Side-chain swaps in a minibinder against a phage portal protein

The target is a phage portal protein from Eubacteriales, possibly a single domain of it. Its binding site is largely helical, with nonpolar side chains lying among polar and charged ones.

Target sequence: MNLQAFMVQNQRATETVKRIISDRFKNEKGEIEAFELRGITTKEEMKIRKSCMVEVAIKKGVKVKQLDQEAFMLKMATACVVYPDLKSEELQNYFGVRGEEDTLLELLSAPGEYQELLSAMQELNGYSKDMNQLKEEAKN

Starting binder, 85 residues: SKKRTLKKFVNLFGKYSLGQYDKEVEELRELVDGEDYKKALEKLKEVEKKVEKAPNKKMAAQLLDMIEWMKYLAEVLIEEQEEAQ

Co-folded model of the target and the binder:
Amino acid sequence: MNLQAFMVQNQRATETVKRIISDRFKNEKGEIEAFELRGITTKEEMKIRKSCMVEVAIKKGVKVKQLDQEAFMLKMATACVVYPDLKSEELQNYFGVRGEEDTLLELLSAPGEYQELLSAMQELNGYSKDMNQLKEEAKN
Amino acid sequence: SKKRTLKKFVNLFGKYSLGQYDKEVEELRELVDGEDYKKALEKLKEVEKKVEKAPNKKMAAQLLDMIEWMKYLAEVLIEEQEEAQ
Repeated sequence: MNLQAFMVQNQRATETVKRIISDRFKNEKGEIEAFELRGITTKEEMKIRKSCMVEVAIKKGVKVKQLDQEAFMLKMATACVVYPDLKSEELQNYFGVRGEEDTLLELLSAPGEYQELLSAMQELNGYSKDMNQLKEEAKN
Repeated sequence: SKKRTLKKFVNLFGKYSLGQYDKEVEELRELVDGEDYKKALEKLKEVEKKVEKAPNKKMAAQLLDMIEWMKYLAEVLIEEQEEAQ
């Protein structure tokens, strides 16, 4: 039994990857400023999913829990962003909002920007690798 | 097997749709588990139309690529069932 093989850190959750989300964000030299994104851990995803479950009445006297999909996507995307720091008081004051999620929505207010972040998050979480594996299985 | 690969695609679609199509995913799982590939193909076409209308076009393109592969596998499995009869 080699338990040492399992004593590794999740580098996706601690390392960041730079991604250009929009060309609107430029540094002092006029260069496009990239976001820095990280992977979401299983524990984080489970906690976020649980926080987004809402009760919905399906008929009189019967309620079920359903996922609030928009809230789930926003919380996942917000958690993925390491830079810019959405907790920054400076950034929140600039946009006139409180909270990371509202800050993110104000920051990515131009059409397509929020969708670009969601796409980048999916790629970071392994979409291309997963797709390529299954495409090869389908061909075989 | 192609059935197993189709099941994996359905799960992958569920993972990357971020909850948007969870009801459809569960229905697809049941249809594939029951080997009702004709109904699975019909459901996939219904889901395809919903995804084409989704506002996030980059995510929609990713999901549509998965749907195309799932439809291909369903069609192959239908043909295999008909040849076995």

All structures and outcomes here come from computational prediction, not measurement, and real binding may differ. Each trial makes swaps in the template, the best binder so far, which is initially the starting design.

1. Phenylalanine is tried in place of Leu18, a loop residue lying against target Phe72, Met73 and Gln122, and glutamate in place of Trp69, which covers target Lys135, Ala138 and Lys139. As long as both swaps are included, the binder is expected to underperform the template. No reliable binding geometry emerges; losing the broad tryptophan surface may contribute.

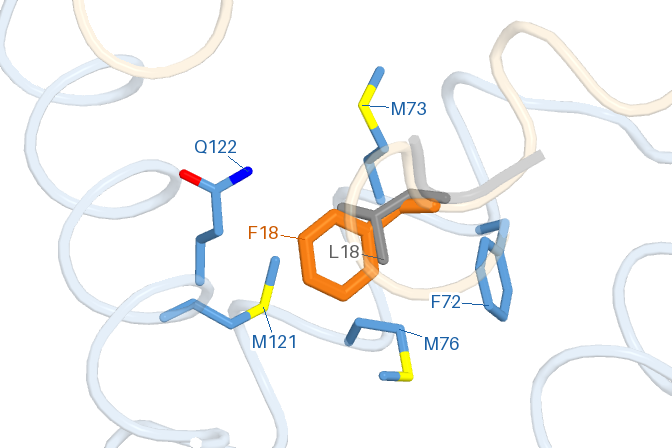
Phenylalanine (orange) in place of Leu18 (gray), with target Phe72, Met73, Met76, Met121 and Gln122 in blue. These views use one predicted model apiece and draw its polar contacts as dashes; the text goes by what most predictions agree on, which may be fewer bonds.

2. Tyrosine goes in place of Gln20, which touches target Gln69 and Met73, and threonine in place of Lys58, which meets target Ser119 and forms a salt bridge with Glu116. Introduced into the template, the pair produces a predicted loss in binding. The new contacts are uncertain, but threonine cannot keep the salt bridge.

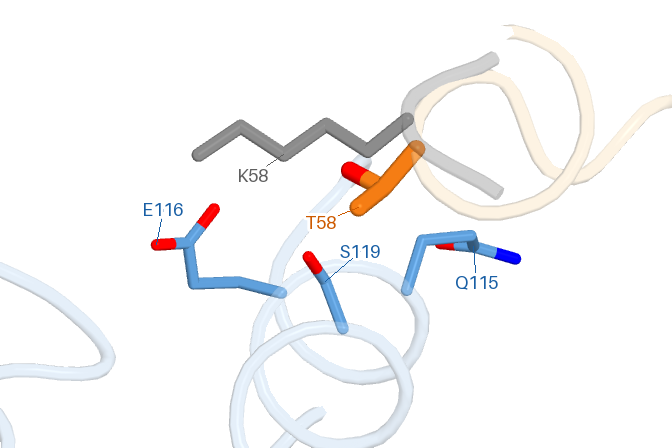
Threonine in place of Lys58, overlaid on the template's pose near target Gln115, Glu116 and Ser119.

3. Glycine stands in place of Asp22, which grazes target Arg49 and Leu67, and arginine in place of Gln62, which hydrogen-bonds to target Glu123 and Tyr127. Against the template, this variant loses on predicted affinity. Its placement is unresolved. Glycine may loosen binder helix 2, or arginine may fit poorly.

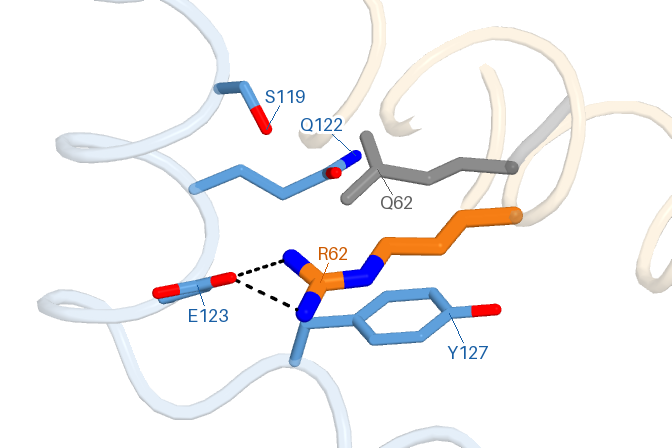
Arginine in place of Gln62, with target Ser119, Gln122, Glu123 and Tyr127.

4. The variant has arginine in place of Lys8, which touches target Leu134 and pairs with Glu137, and lysine in place of Met66, which rests on target Tyr127 and Met131. Together the swaps make predicted binding weaker. The complex is not modelled with confidence, though burying a charge at position 66 is a plausible cost.

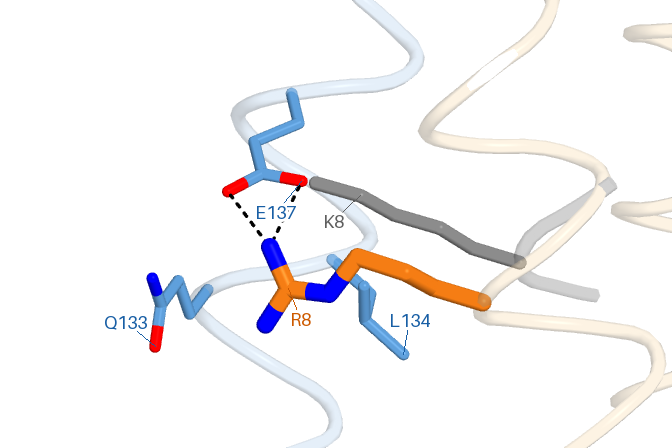
Arginine in place of Lys8, beside target Gln133, Leu134 and Glu137.

5. Asparagine is put in place of Tyr16, which hydrogen-bonds to target Gln122, Asp130 and the backbone from Asn125 to Tyr127. Arginine goes in place of Leu18, beside target Phe72 and Met73. With these swaps, the binder is predicted to grip the target far worse. No dependable pose results; a lost ring and a charge facing nonpolar groups could both matter.

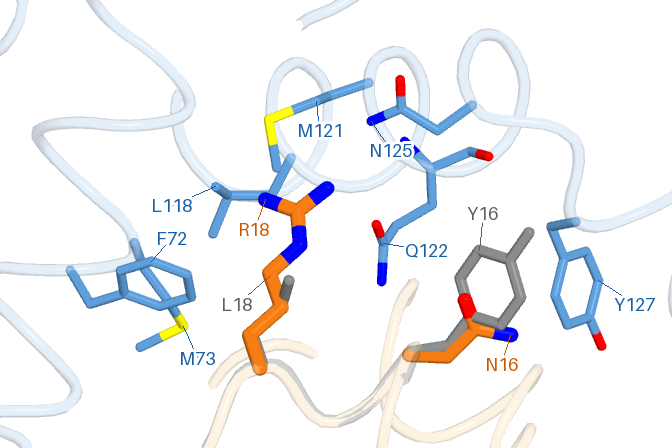
Asparagine in place of Tyr16 and arginine in place of Leu18, overlaid on the template's pose near target Phe72, Met73, Gln122 and Tyr127.

6. Tryptophan is tried in place of Phe9, which contacts target Met131 and Leu134 from helix 1, and leucine in place of Gln20, next to target Gln69 and Met73. If these swaps go ahead, the template is expected to remain the better binder. The variant's contacts cannot be assigned, although the larger ring may crowd its neighbours.

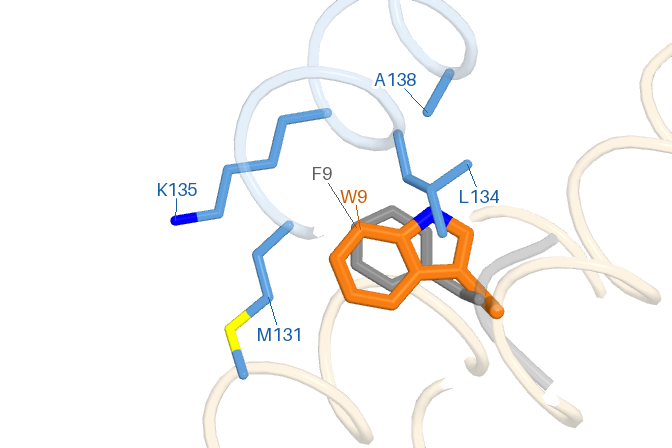
Tryptophan in place of Phe9, with target Met131, Leu134, Lys135 and Ala138.

7. Lysine goes in place of Leu18, which faces target Phe72, Met73 and Gln122, and phenylalanine in place of Leu73, which touches target Ala138. As long as it carries both, the binder is predicted to fall far short of the template. Its position is uncertain. As in trial 5, a charge at position 18 may suit the nonpolar patch poorly.

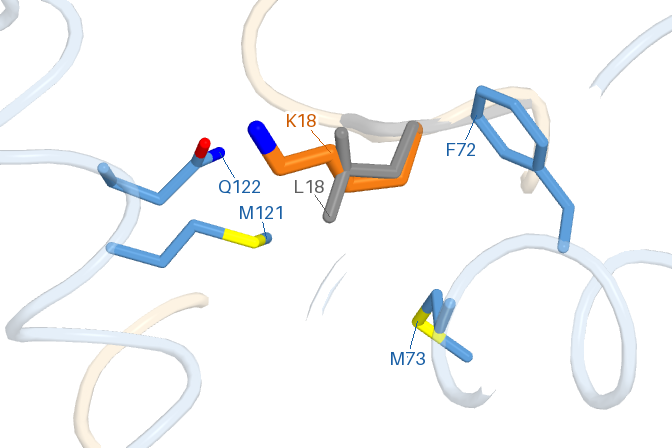
Lysine in place of Leu18, overlaid on the template's pose near target Phe72, Met73, Met121 and Gln122.

8. Lysine stands in place of Leu12, which nestles among target Asp130, Met131 and Leu134, and leucine in place of Gln20, adjoining target Gln69 and Met73. In the template, these swaps produce a loss in computed binding. No trustworthy arrangement is found, but the target's methionine and leucine probably prefer an uncharged partner.

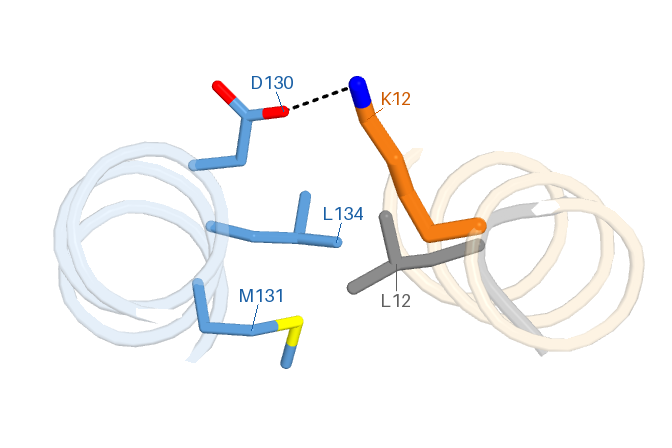
Lysine in place of Leu12, with target Asp130, Met131 and Leu134.

9. The variant has threonine in place of Lys2, which hydrogen-bonds to the backbone of target Ala138, and asparagine in place of Gln20, which meets target Gln69 and Met73. Against the template, it loses heavily on predicted affinity. The shorter side chains may fail to reach their partners, but without a reliable pose the cause stays open.

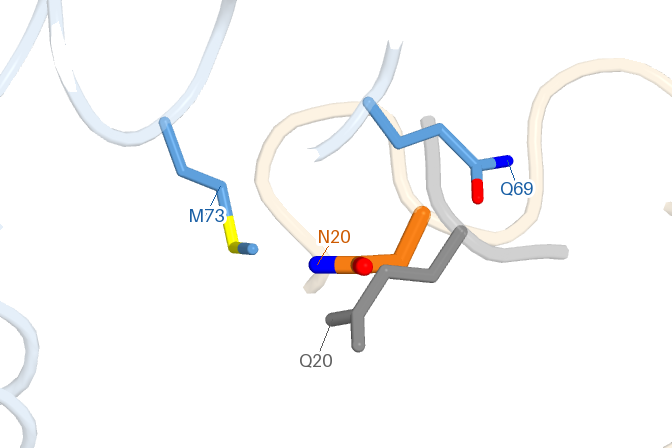
Asparagine in place of Gln20, beside target Gln69 and Met73.

10. Methionine is put in place of Tyr16, with its hydrogen bonds around target Gly126, and leucine in place of Asp65, which touches target Met131 and pairs with Lys135. The swaps make predicted binding little different, and the template is retained. Binder Met16 still meets target Gln122 and Tyr127, and Leu65 meets target Met131. The tyrosine's side-chain hydrogen bonds disappear, as do the salt bridges of binder positions 15 and 65, so nonpolar packing may be compensating.

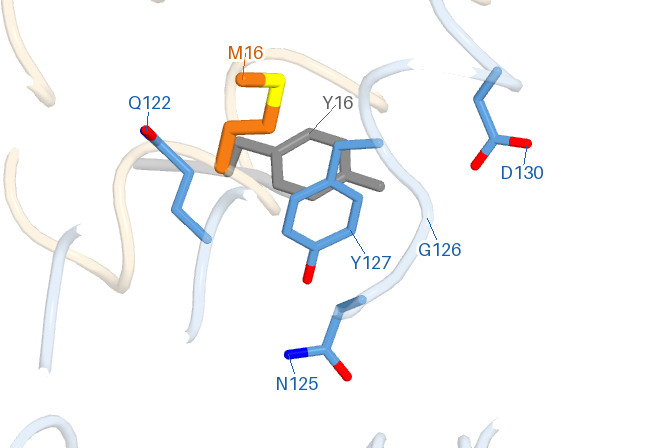
Methionine in place of Tyr16, with target Gln122, Asn125, Gly126, Tyr127 and Asp130.

11. Tyrosine is tried in place of Leu18, which lies against target Phe72, Met73 and Gln122, and lysine in place of Gln62, which bonds to target Glu123 and Tyr127. With this pair, the binder is predicted to grip the target far better, and it becomes the template. Binder Tyr18 keeps target Phe72 and reaches Met76 and Met121. Binder Lys62 hydrogen-bonds to target Ser119 and lies along Gln122, Glu123 and Tyr127. Fuller coverage of the nonpolar patch and a positive charge near target Glu123 may both help.

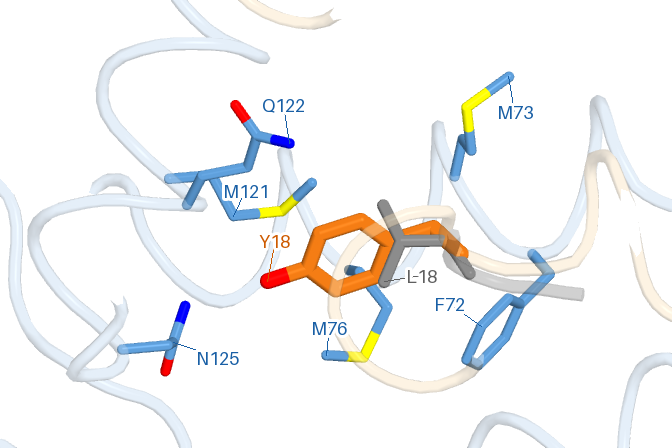
Tyrosine in place of Leu18, with target Phe72, Met73, Met76, Met121, Gln122 and Asn125.

12. Phenylalanine goes in place of Tyr18, which contacts target Phe72, Met76 and Met121, and arginine in place of Lys58, the partner of target Glu116. If both go ahead, the template is expected to be much the better binder. Binder Phe18 touches target Met76, Met121 and Gln122 but leaves Phe72, while Arg58 keeps the salt bridge. The missing hydroxyl may matter, but these modest changes do not explain so large a loss.

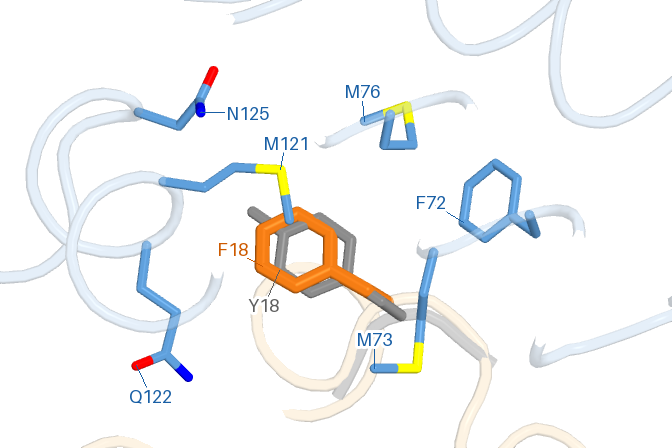
Phenylalanine in place of Tyr18, near target Phe72, Met76, Met121 and Gln122.

13. Glutamate stands in place of Tyr18, on target Phe72, Met76 and Met121, and isoleucine in place of Met66, on target Tyr127 and Met131. As long as these swaps are present, the binder is predicted to underperform the template by a wide margin. It cannot be placed reliably; a carboxylate against nonpolar residues is a likely liability.

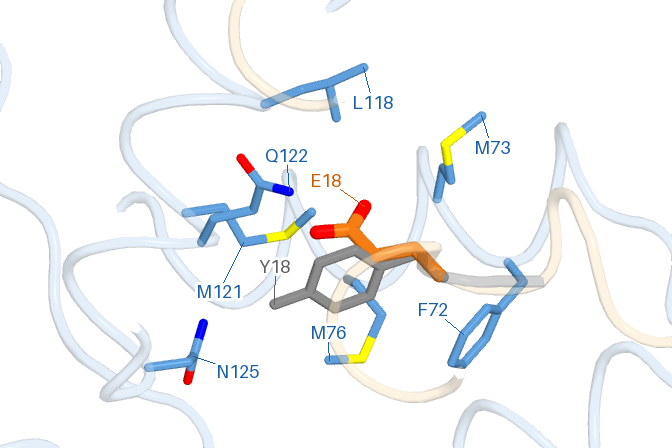
Glutamate in place of Tyr18, overlaid on the template's pose near target Phe72, Met76 and Met121.

14. The variant has valine in place of Met66, which rests on target Tyr127 and Met131, and lysine in place of Glu75, which has no consistent target partner. Introduced into the template, the swaps produce a predicted gain in binding, and both are carried forward. Binder Val66 keeps methionine's partners, and Lys75 makes no lasting contact. Elsewhere, binder Tyr18 gains a hydrogen bond to target Asn125, while Lys8 and Leu12 settle against target Glu137 and Tyr127, respectively. The compact valine may allow closer seating, although an indirect effect of Lys75 is possible.

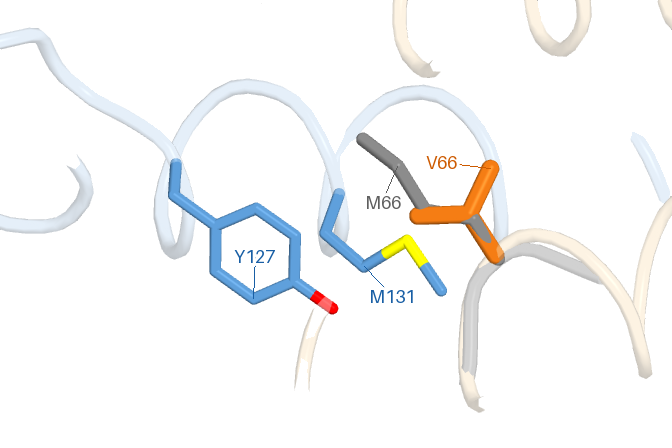
Valine in place of Met66, beside target Tyr127 and Met131.

15. Glutamate is put in place of Lys62, which engages target Ser119, Gln122 and Tyr127, and serine in place of Val66, which touches target Tyr127 and Met131. These swaps make predicted binding much weaker. Binder Glu62 loses the bond to target Ser119 and sits near Glu123, Ser66 leaves target Tyr127, and Tyr18 releases target Asn125. Charge repulsion and poorer packing probably combine.

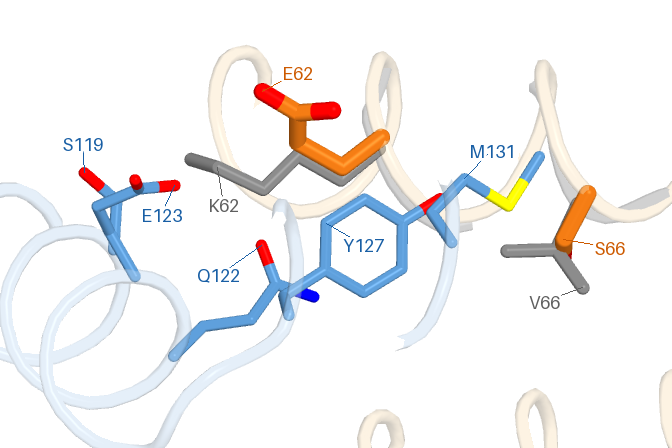
Glutamate in place of Lys62 and serine in place of Val66, with target Ser119, Glu123, Tyr127 and Met131.

16. Serine is tried in place of Tyr18, which covers the patch around target Phe72 and bonds to Asn125, and tyrosine in place of Trp69, which spans target Met131, Lys135 and Ala138. With both, the binder is expected to hold the target far less well. The geometry is uncertain, but the smaller side chains presumably bury less surface.

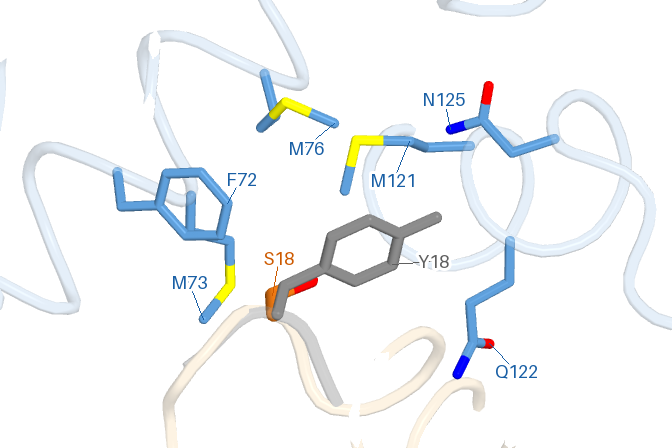
Serine in place of Tyr18, overlaid on the template's pose near target Phe72, Met76, Met121 and Asn125.

17. In helix 4, histidine goes in place of Leu63, which brushes target Gln122, and phenylalanine in place of Asp65, in marginal contact with target Tyr127 and Met131. Against the template, the variant loses greatly on computed affinity. Binder His63 hydrogen-bonds to target Tyr127, and Phe65 meets target Met131 and Lys135, yet binder Thr5, Phe9 and Tyr16 give up contacts. The added bulk may displace helix 1.

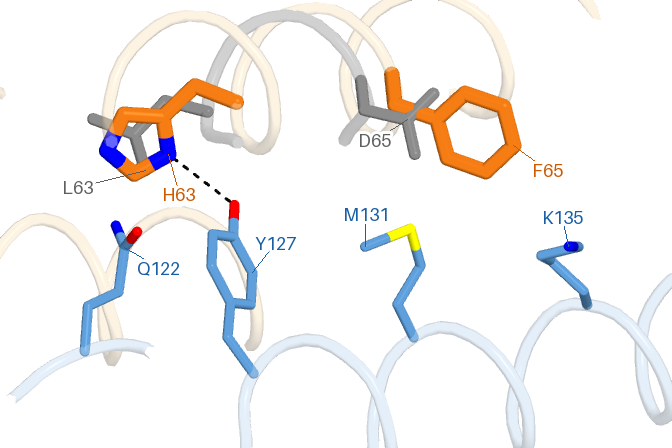
Histidine in place of Leu63 and phenylalanine in place of Asp65, with target Gln122, Tyr127, Met131 and Lys135.

18. Valine stands in place of Thr5, which touches target Glu137 and Ala138, and phenylalanine in place of Tyr18, which links the target's Phe72 patch and Asn125. The pair makes modelled binding weaker. Binder Val5 keeps threonine's partners, but Phe18 loses target Met73 and the Asn125 bond, and packing by binder Lys8 and Leu73 diminishes. Read with trial 12, this suggests that the hydroxyl is useful, although neither trial isolates it.

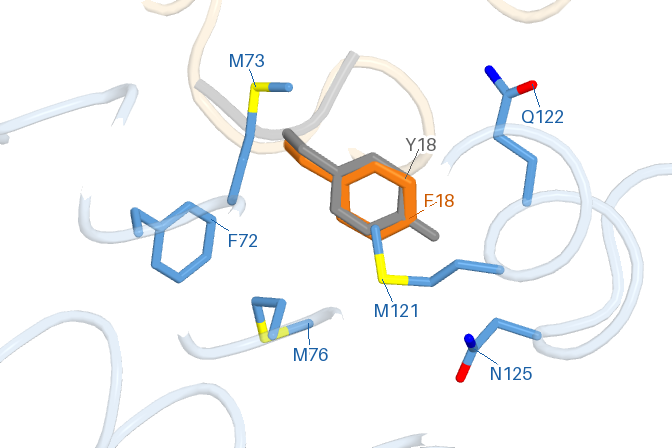
Phenylalanine in place of Tyr18, with target Phe72, Met73, Met76, Met121 and Asn125.

19. Leucine returns in place of Tyr18, on the target's Phe72 patch and Asn125, and glutamine in place of Lys62, on target Ser119, Gln122 and Tyr127. If these swaps go ahead, the template is predicted to be the better binder by far. Binder Leu18 misses target Met76 and Asn125, and Gln62 misses target Ser119 and Gln122. The pair from trial 11 thus appears to remain important alongside Val66 and Lys75.

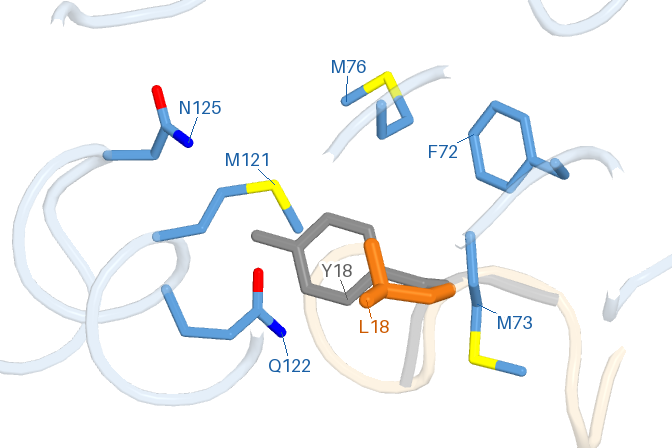
Leucine in place of Tyr18, with target Phe72, Met73, Met76, Met121 and Asn125.

The best design overall comes from trial 14. It differs from the start by Tyr18, Lys62, Val66 and Lys75, has a confidently modelled interface, and is predicted to bind far better.

Final sequence: SKKRTLKKFVNLFGKYSYGQYDKEVEELRELVDGEDYKKALEKLKEVEKKVEKAPNKKMAAKLLDVIEWMKYLAKVLIEEQEEAQ

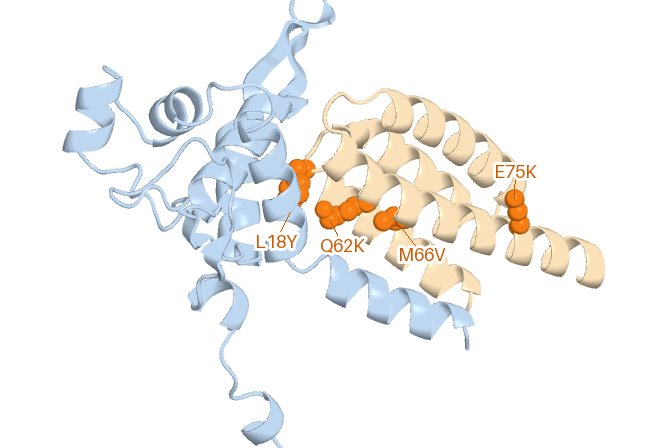
The whole final complex, with the target pale blue, the binder pale orange and the side chains that differ from the start as orange spheres.

The predictions favor a binder that covers the target's nonpolar patches and hydrogen-bonds at their edges, though paired swaps leave individual contributions inferred. At binder position 18 they favor tyrosine, whose ring lies on target Phe72, Met73, Met76 and Met121 and whose hydroxyl can reach Asn125. At position 62 they favor lysine, which bonds to target Ser119 near the acidic Glu123. Positive charge alone may not suffice, since the variant with arginine there fares worse. Position 66 appears to suit a compact nonpolar side chain against target Tyr127 and Met131.

The favored design also keeps hydrophobic Phe9, Leu12, Trp69 and Leu73 along the target stretch from Met131 to Ala138, Met59 against target Leu118, and Gln20 beside target Met73. Binder Lys8, Lys15, Asp22 and Lys58 form salt bridges with target Glu137, Asp130, Arg49 and Glu116, respectively. Binder Tyr16 is extensively bonded, yet methionine is tolerated there when paired with Leu65. The predictions disfavor variants with a charged or small residue at position 18, an acid at 62 or 69, a polar or charged side chain at 12 or 66, or added bulk at 63 and 65 together.